# Fitting a nanobody to a DUF6948 protein

A glutamate on a strand of the target touches all three binding loops of the starting nanobody: CDR1, CDR2 and CDR3. Around it lie more glutamates, a lysine and a tryptophan. The target is a DUF6948 domain-containing protein from Fibrobacter, and the binder is a 119-residue VHH.

Target sequence: MENEKKNAVYVICRGYYCGVHAGYIKEREGNHVVLNEARRLWKWKAAKGISLSEVAKYGIDASGSRVCTKCGEIWLGDVYEVIPCTGAARKTIEEAADADVG

Starting binder: QVQLVESGGGLVQPGGSLRLSCAASGSISPFSIMGWYRQAPGEQRESVASMGKYGYTEYADSVKGRFTISRDNAKNTVALQMNSLKPEDTAVYYCHANHLRGGRRYNYWGQGTQVTVSS

In silico complex, binder last:
């Protein structure tokens, strides 16, 4: 049996208008990106460092971040930055509580 | 013109295994999504499994843990390993692929291969 390697790539996408999202990248063409199991990073604070690149490497500081409710699929139309996440960073984002509307 | 050709269907007893394969021709680059659908007699066609070219997979609840999808982006092939087969898995299985081009989604279908699970 050919056991497919887990090749799912978790990314952070930053767009000029659509803001910042994290999720499994399904498709990419030009500036268009489709993410699965996506969460908007309404507010993000890196666990270490200050940049979104450091969020992708080290994850978020959950107490300083606001991560929105997961959506199944999101189509983003103005993505200029796609940053692959480490497994550790992904876990911090996936495990973050849903931010309350307030 | 893209053509999808399935193989690997057949007759198998309950608890058995089959491996379906699908090869694409006429495509220059890896499809965005490749996967499998099935249609049983008297039922609507349903998604079974899919895999994006970046590795994201989705499975129907009825096959999780028993079926495994894999793909080879370089060869533009997709396979479905079907283990612990049940009579309710009996259906025609269709290879499906799509790509996004210029903001439009183009879907392609194979002709189907019969899988029959019967004692």

Numbering runs sequentially along each chain and follows no antibody scheme. Every structure here, like every gain, loss or tie, is a computed estimate rather than a measurement. Each variant makes its swaps in the best binder so far, called the parent.

## Y56D

Binder Tyr56, in CDR2, rests against target Tyr24, Asn36 and Glu37, and hydrogen bonds to the last. What does Y56D do to affinity?

Prediction: It reduces it, so the parent stays.

The variant cannot be placed reliably on the target. Aspartate removes the ring and probably brings a negative charge near target Glu37.

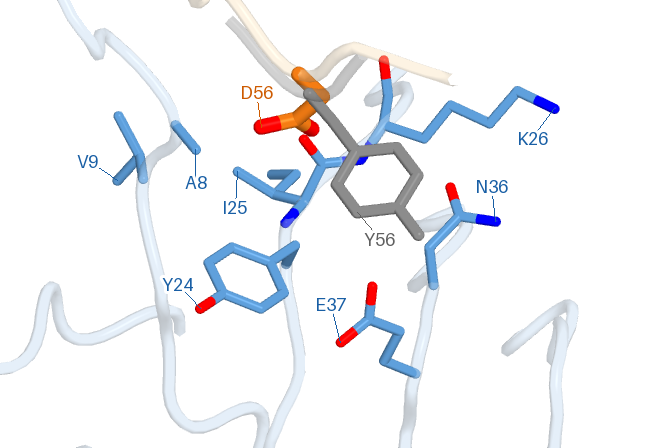
Y56D laid onto the parent's pose, with the old side chain gray, the new one orange, and target residues including Tyr24, Asn36 and Glu37 blue. Only one of the repeated predictions is pictured each time, with dashes for its possible hydrogen bonds; the discussion ignores those that don't recur across predictions.

## I33R+L100F

Binder Ile33, in CDR1, lies against target Lys26 and Glu27, while Leu100, in CDR3, grazes target Glu27, Glu29 and Trp75. How does I33R+L100F stack up against the parent?

Prediction: Behind it, and both swaps are dropped.

No dependable pose emerges. Arginine may be repelled by target Lys26, but either swap could be responsible.

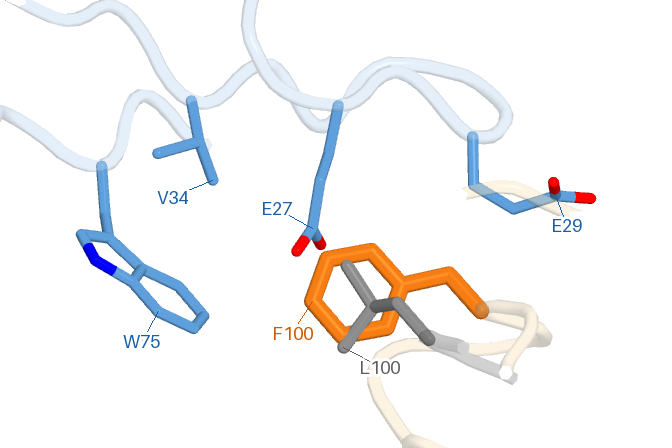
L100F with target Glu27, Glu29, Val34 and Trp75.

## Y56L

Leucine now replaces binder Tyr56 against target Tyr24, Asn36 and Glu37. Is Y56L likely to make the binder stickier?

Prediction: No, likely less sticky, so tyrosine remains.

The pose is again uncertain. Since leucine and aspartate both fall short, the site may need tyrosine's flat ring, its hydroxyl, or both.

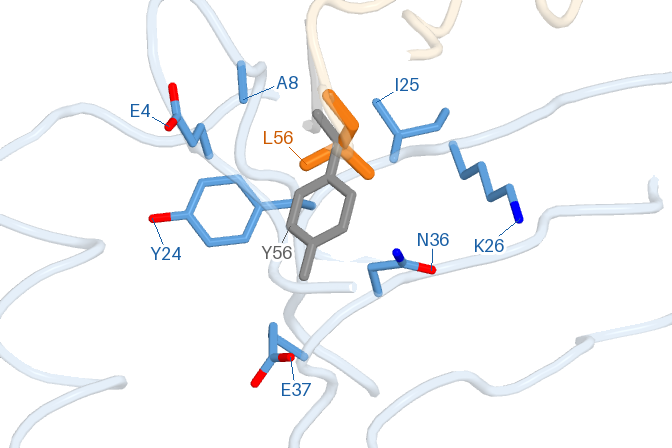
Y56L with target residues including Tyr24, Asn36 and Glu37.

## R105M

Binder Arg105, in CDR3, forms a salt bridge with target Glu27 and leans on target Trp75. Is R105M favorable or unfavorable for binding?

Prediction: Unfavorable, and the parent stands.

The modelled complex is too doubtful to read. Methionine offers a long side chain without a charge, so losing the salt bridge is a likely cost.

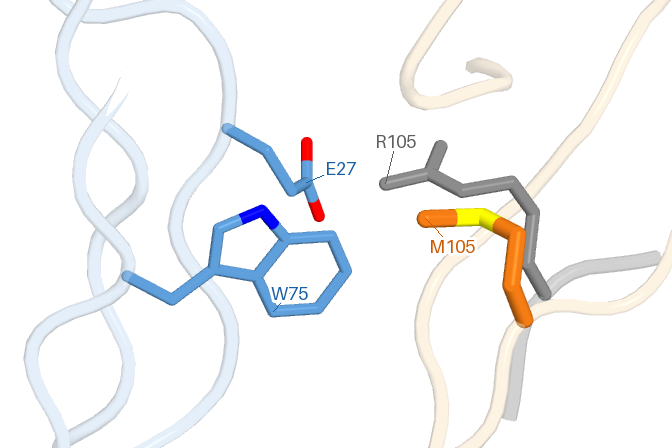
R105M with target Glu27 and Trp75.

## S32G+Y54F

Binder Ser32, in CDR1, touches target Glu27. Binder Tyr54, in CDR2, contacts target Val9, Ile25 and Glu27, with a backbone-to-backbone hydrogen bond to that valine. What is the expected effect of S32G+Y54F?

Prediction: Diminished binding, so neither swap is kept.

There is no trustworthy pose. Glycine might loosen CDR1, or the tyrosine hydroxyl might matter; this pair cannot tell us which.

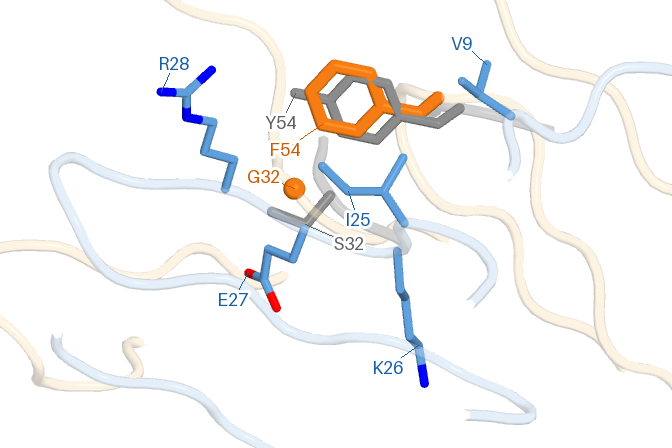
S32G+Y54F with target residues including Val9, Ile25 and Glu27.

## R101N

Binder Arg101, in CDR3, only brushes target Glu29. Is R101N a good idea or a bad one?

Prediction: Neither, really. Binding holds about steady, and the parent is retained.

Asparagine makes the same glancing contact, which suggests that this side chain contributes little.

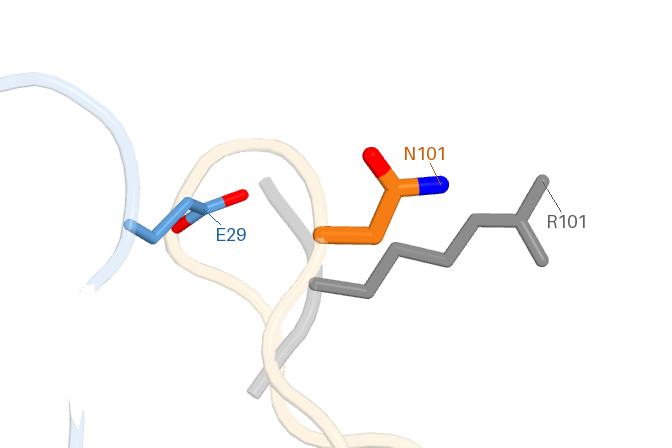
R101N with target Glu29.

## S32Q+G55F

Binder Ser32 sits against target Glu27, and Gly55, in CDR2, hardly reaches target Asn7 and Ala8. What does S32Q+G55F do to affinity?

Prediction: It raises it, and this variant becomes the parent.

Binder Gln32 still touches target Glu27 and adds a hydrogen bond to the backbone of target Arg28, while binder Phe55 settles against target Asn7. Elsewhere, binder Asn98 gains a hydrogen bond to target Glu27, and binder Arg105 gains a salt bridge to target Glu73, though it also nears the like charge of target Lys26. Longer side chains plausibly close gaps, but neither swap can take the credit alone.

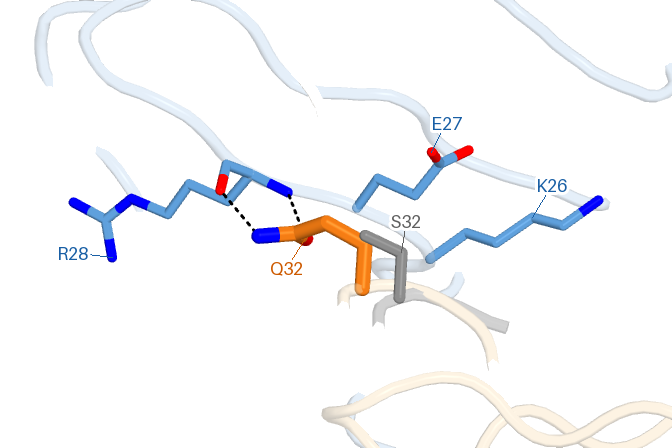
S32Q with target Lys26, Glu27 and Arg28.

## L100R

In the new parent, binder Leu100 nestles against target Glu29 and Trp75. How does L100R compare with that parent?

Prediction: It falls behind, so leucine stays.

Arginine forms a salt bridge with target Glu29 but leaves target Trp75. Binder Asn98 loses its hydrogen bond, and binder Arg105 parts from target Glu73 and Lys26. The new charge pair apparently cannot repay the lost packing and bonds.

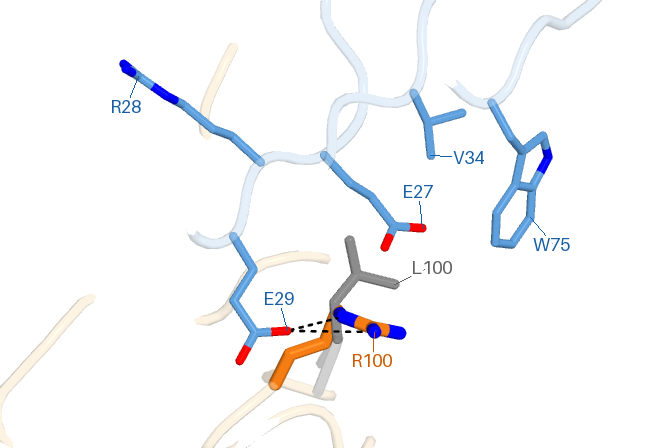
L100R with target residues including Glu27, Glu29 and Trp75.

## R105Y

Binder Arg105 now pairs with target Glu27 and Glu73, lies on target Trp75 and sits near target Lys26. Is R105Y likely to make the binder stickier?

Prediction: No, likely far less sticky, and arginine is kept.

No convincing pose is found. Taken with methionine, this suggests that positive charge between the glutamates is worth more than relief from the nearby lysine.

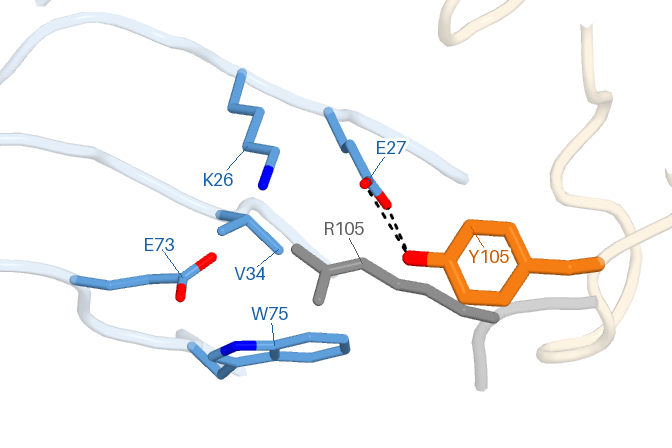
R105Y with target residues including Lys26, Glu27, Glu73 and Trp75.

## N98H

Binder Asn98, in CDR3, hydrogen bonds to target Glu27. Is N98H favorable or unfavorable?

Prediction: Unfavorable, leaving the parent unchanged.

Histidine keeps the hydrogen bond and adds packing against the same glutamate, so the contacts do not explain the loss.

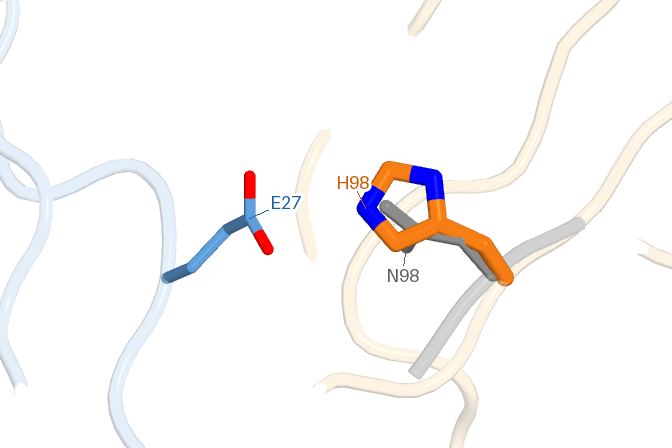
N98H with target Glu27.

## I33V

Binder Ile33 presses against target Lys26 and Glu27, and valine is one carbon smaller. What effect should we expect from I33V?

Prediction: Enhanced binding, and the swap is carried forward.

Valine keeps both contacts. Binder Tyr56 now also reaches target Lys26, and binder Arg105 is no longer close to that lysine. The smaller side chain may let its neighbors settle more comfortably.

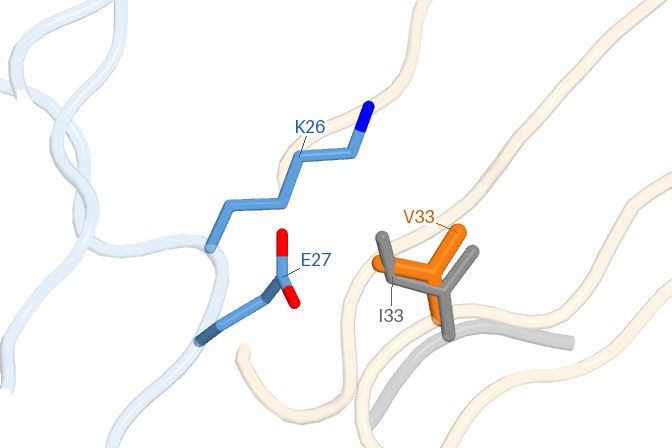
I33V with target Lys26 and Glu27.

## S50N

Binder Ser50, in CDR2, hydrogen bonds to target Lys26. Good idea or bad idea: S50N?

Prediction: Good idea. Affinity rises, and this is the new parent.

Asparagine keeps that bond, while binder Tyr54 loses its backbone bond to target Val9. The amide may meet the lysine at a better distance, though the contacts alone do not account for the gain.

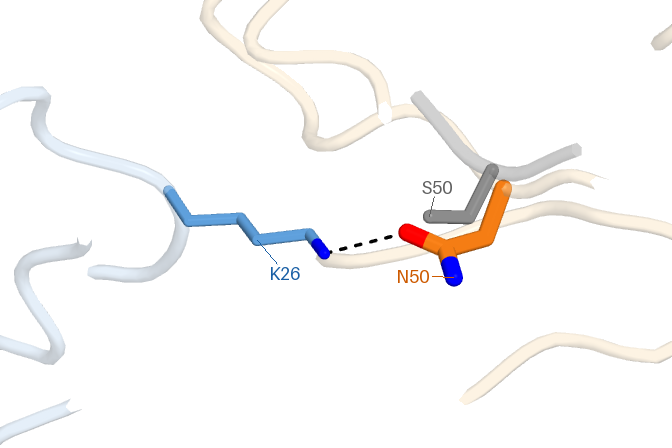
S50N with target Lys26.

## F55N+L100N

Binder Phe55 rests on target Asn7, and binder Leu100 now touches target Glu27, Glu29 and Trp75. What does F55N+L100N do to affinity?

Prediction: It reduces it sharply, and both swaps are discarded.

Binder Asn55 still touches target Asn7 and hydrogen bonds to its backbone. Binder Asn100 bonds to target Glu27 and touches target Glu29 but leaves the tryptophan, while binder Asn98 loses its hydrogen bond. Polar groups must shed water to pair up, so the new bonds may be poor compensation for nonpolar packing. Each swap's share is unknown.

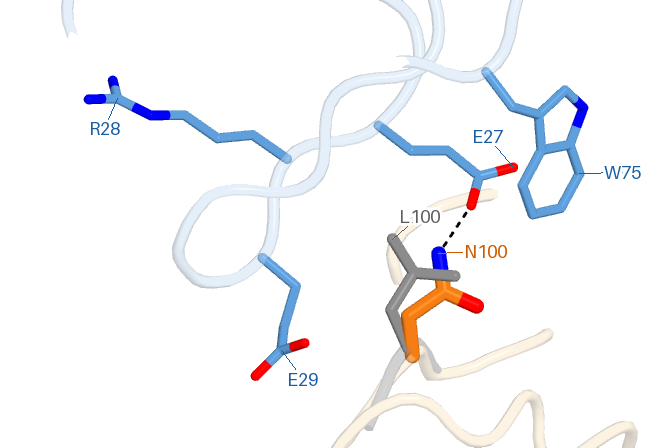
L100N with target Glu27, Arg28, Glu29 and Trp75.

## Y59S

Binder Tyr59, in CDR2, lies against Glu4 in a target helix. How does Y59S measure up to the parent?

Prediction: Roughly level, so the parent keeps its tyrosine.

Serine makes no lasting contact with the target, implying that this bit of packing adds little.

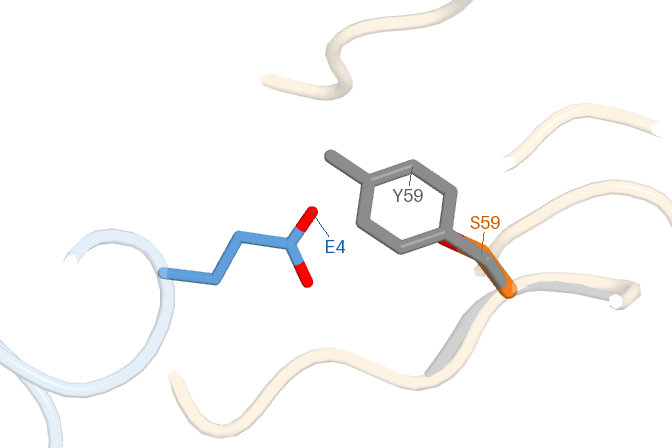
Y59S with target Glu4.

## N50H

Binder Asn50 holds a hydrogen bond to target Lys26. Would N50H make the binder stickier?

Prediction: No, likely less sticky, and asparagine remains.

Histidine finds no stable target contact, and binder Tyr56 loses touch with target Lys26. The ring may be too bulky to meet the lysine as serine and asparagine do.

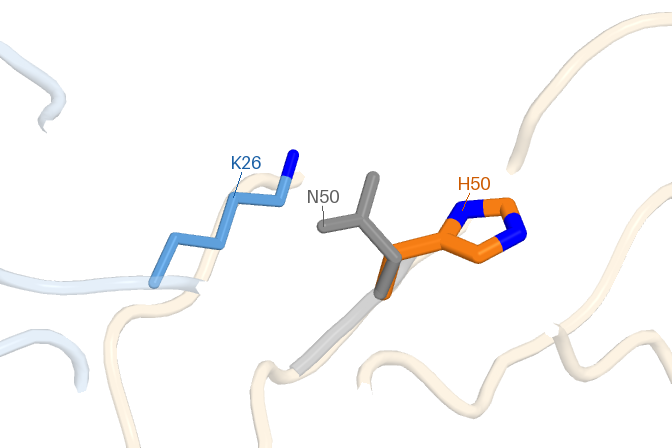
N50H with target Lys26.

## Y56G

Binder Tyr56 now spans target Tyr24, Lys26, Asn36 and Glu37, still hydrogen bonding to the glutamate. Is Y56G favorable or unfavorable?

Prediction: Strongly unfavorable, so the parent stands.

The variant has no reliable placement. Glycine removes the whole side chain, and the result fits the idea that tyrosine anchors this patch.

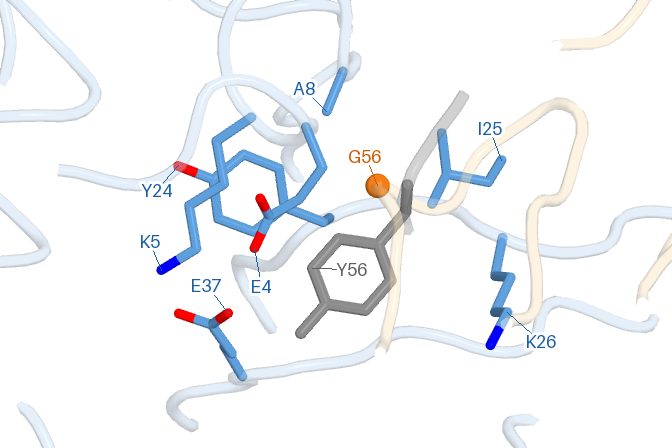
Y56G laid onto the parent's pose, with target residues including Tyr24, Lys26 and Glu37.

## Y54Q+Y56H

Binder Tyr54 now lies against target Val9, Ile25 and Arg28, while binder Tyr56 covers target Tyr24, Lys26, Asn36 and Glu37. What is the expected effect of Y54Q+Y56H?

Prediction: Greatly diminished binding, and neither swap is adopted.

The pose is unresolved. The loss agrees with the other replacements of binder Tyr56, although Y54Q may contribute too.

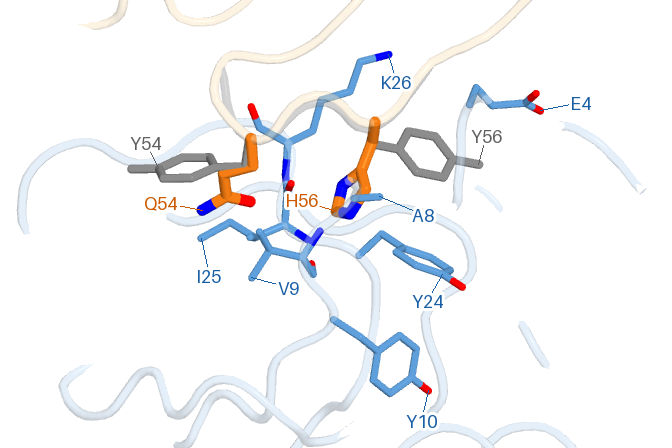
Y54Q+Y56H laid onto the parent's pose, with target residues including Val9, Tyr24, Ile25 and Lys26.

## The final design: S32Q+I33V+S50N+G55F

The best design is predicted to bind far better than the starting one, with moderate confidence in its modelled interface.

Final binder: QVQLVESGGGLVQPGGSLRLSCAASGSISPFQVMGWYRQAPGEQRESVANMGKYFYTEYADSVKGRFTISRDNAKNTVALQMNSLKPEDTAVYYCHANHLRGGRRYNYWGQGTQVTVSS

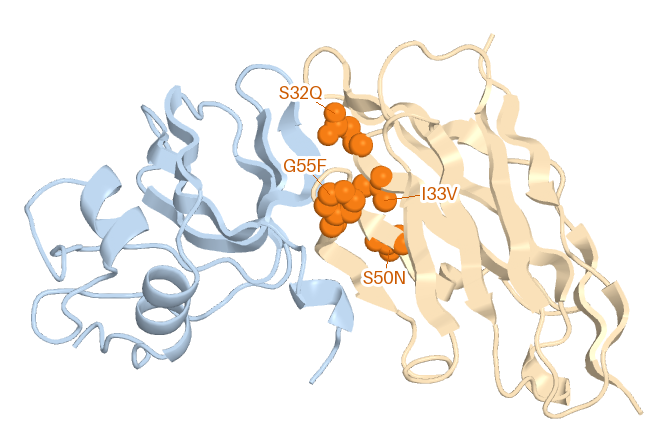
The whole final complex, with the target pale blue, the binder pale orange, and side chains that differ from the start as orange spheres.

## What does this target want?

The predictions favor two anchors on the binder. Tyr56 supplies a ring and a hydrogen bond to the patch around target Tyr24, Lys26 and Glu37. Arg105 supplies a positive charge between target Glu27 and Glu73 while lying on target Trp75. Every replacement tried at either position fares worse.

Around target Lys26, they favor a compact valine at binder position 33 and a hydrogen-bonding asparagine at 50. Near target Glu27 and Trp75, they favor keeping binder Asn98 and the nonpolar Leu100. Binder Gln32 and Phe55 help as a pair, and Tyr54 is prudent to keep, though it is never changed alone. Binder positions 59 and 101 each tolerate the smaller polar residue tried.

The predictions argue against shrinking binder Tyr56, neutralizing Arg105, or putting histidine at 50 or 98. They also caution against adding a salt bridge or hydrogen bond at binder position 100 at the expense of packing against the target's tryptophan.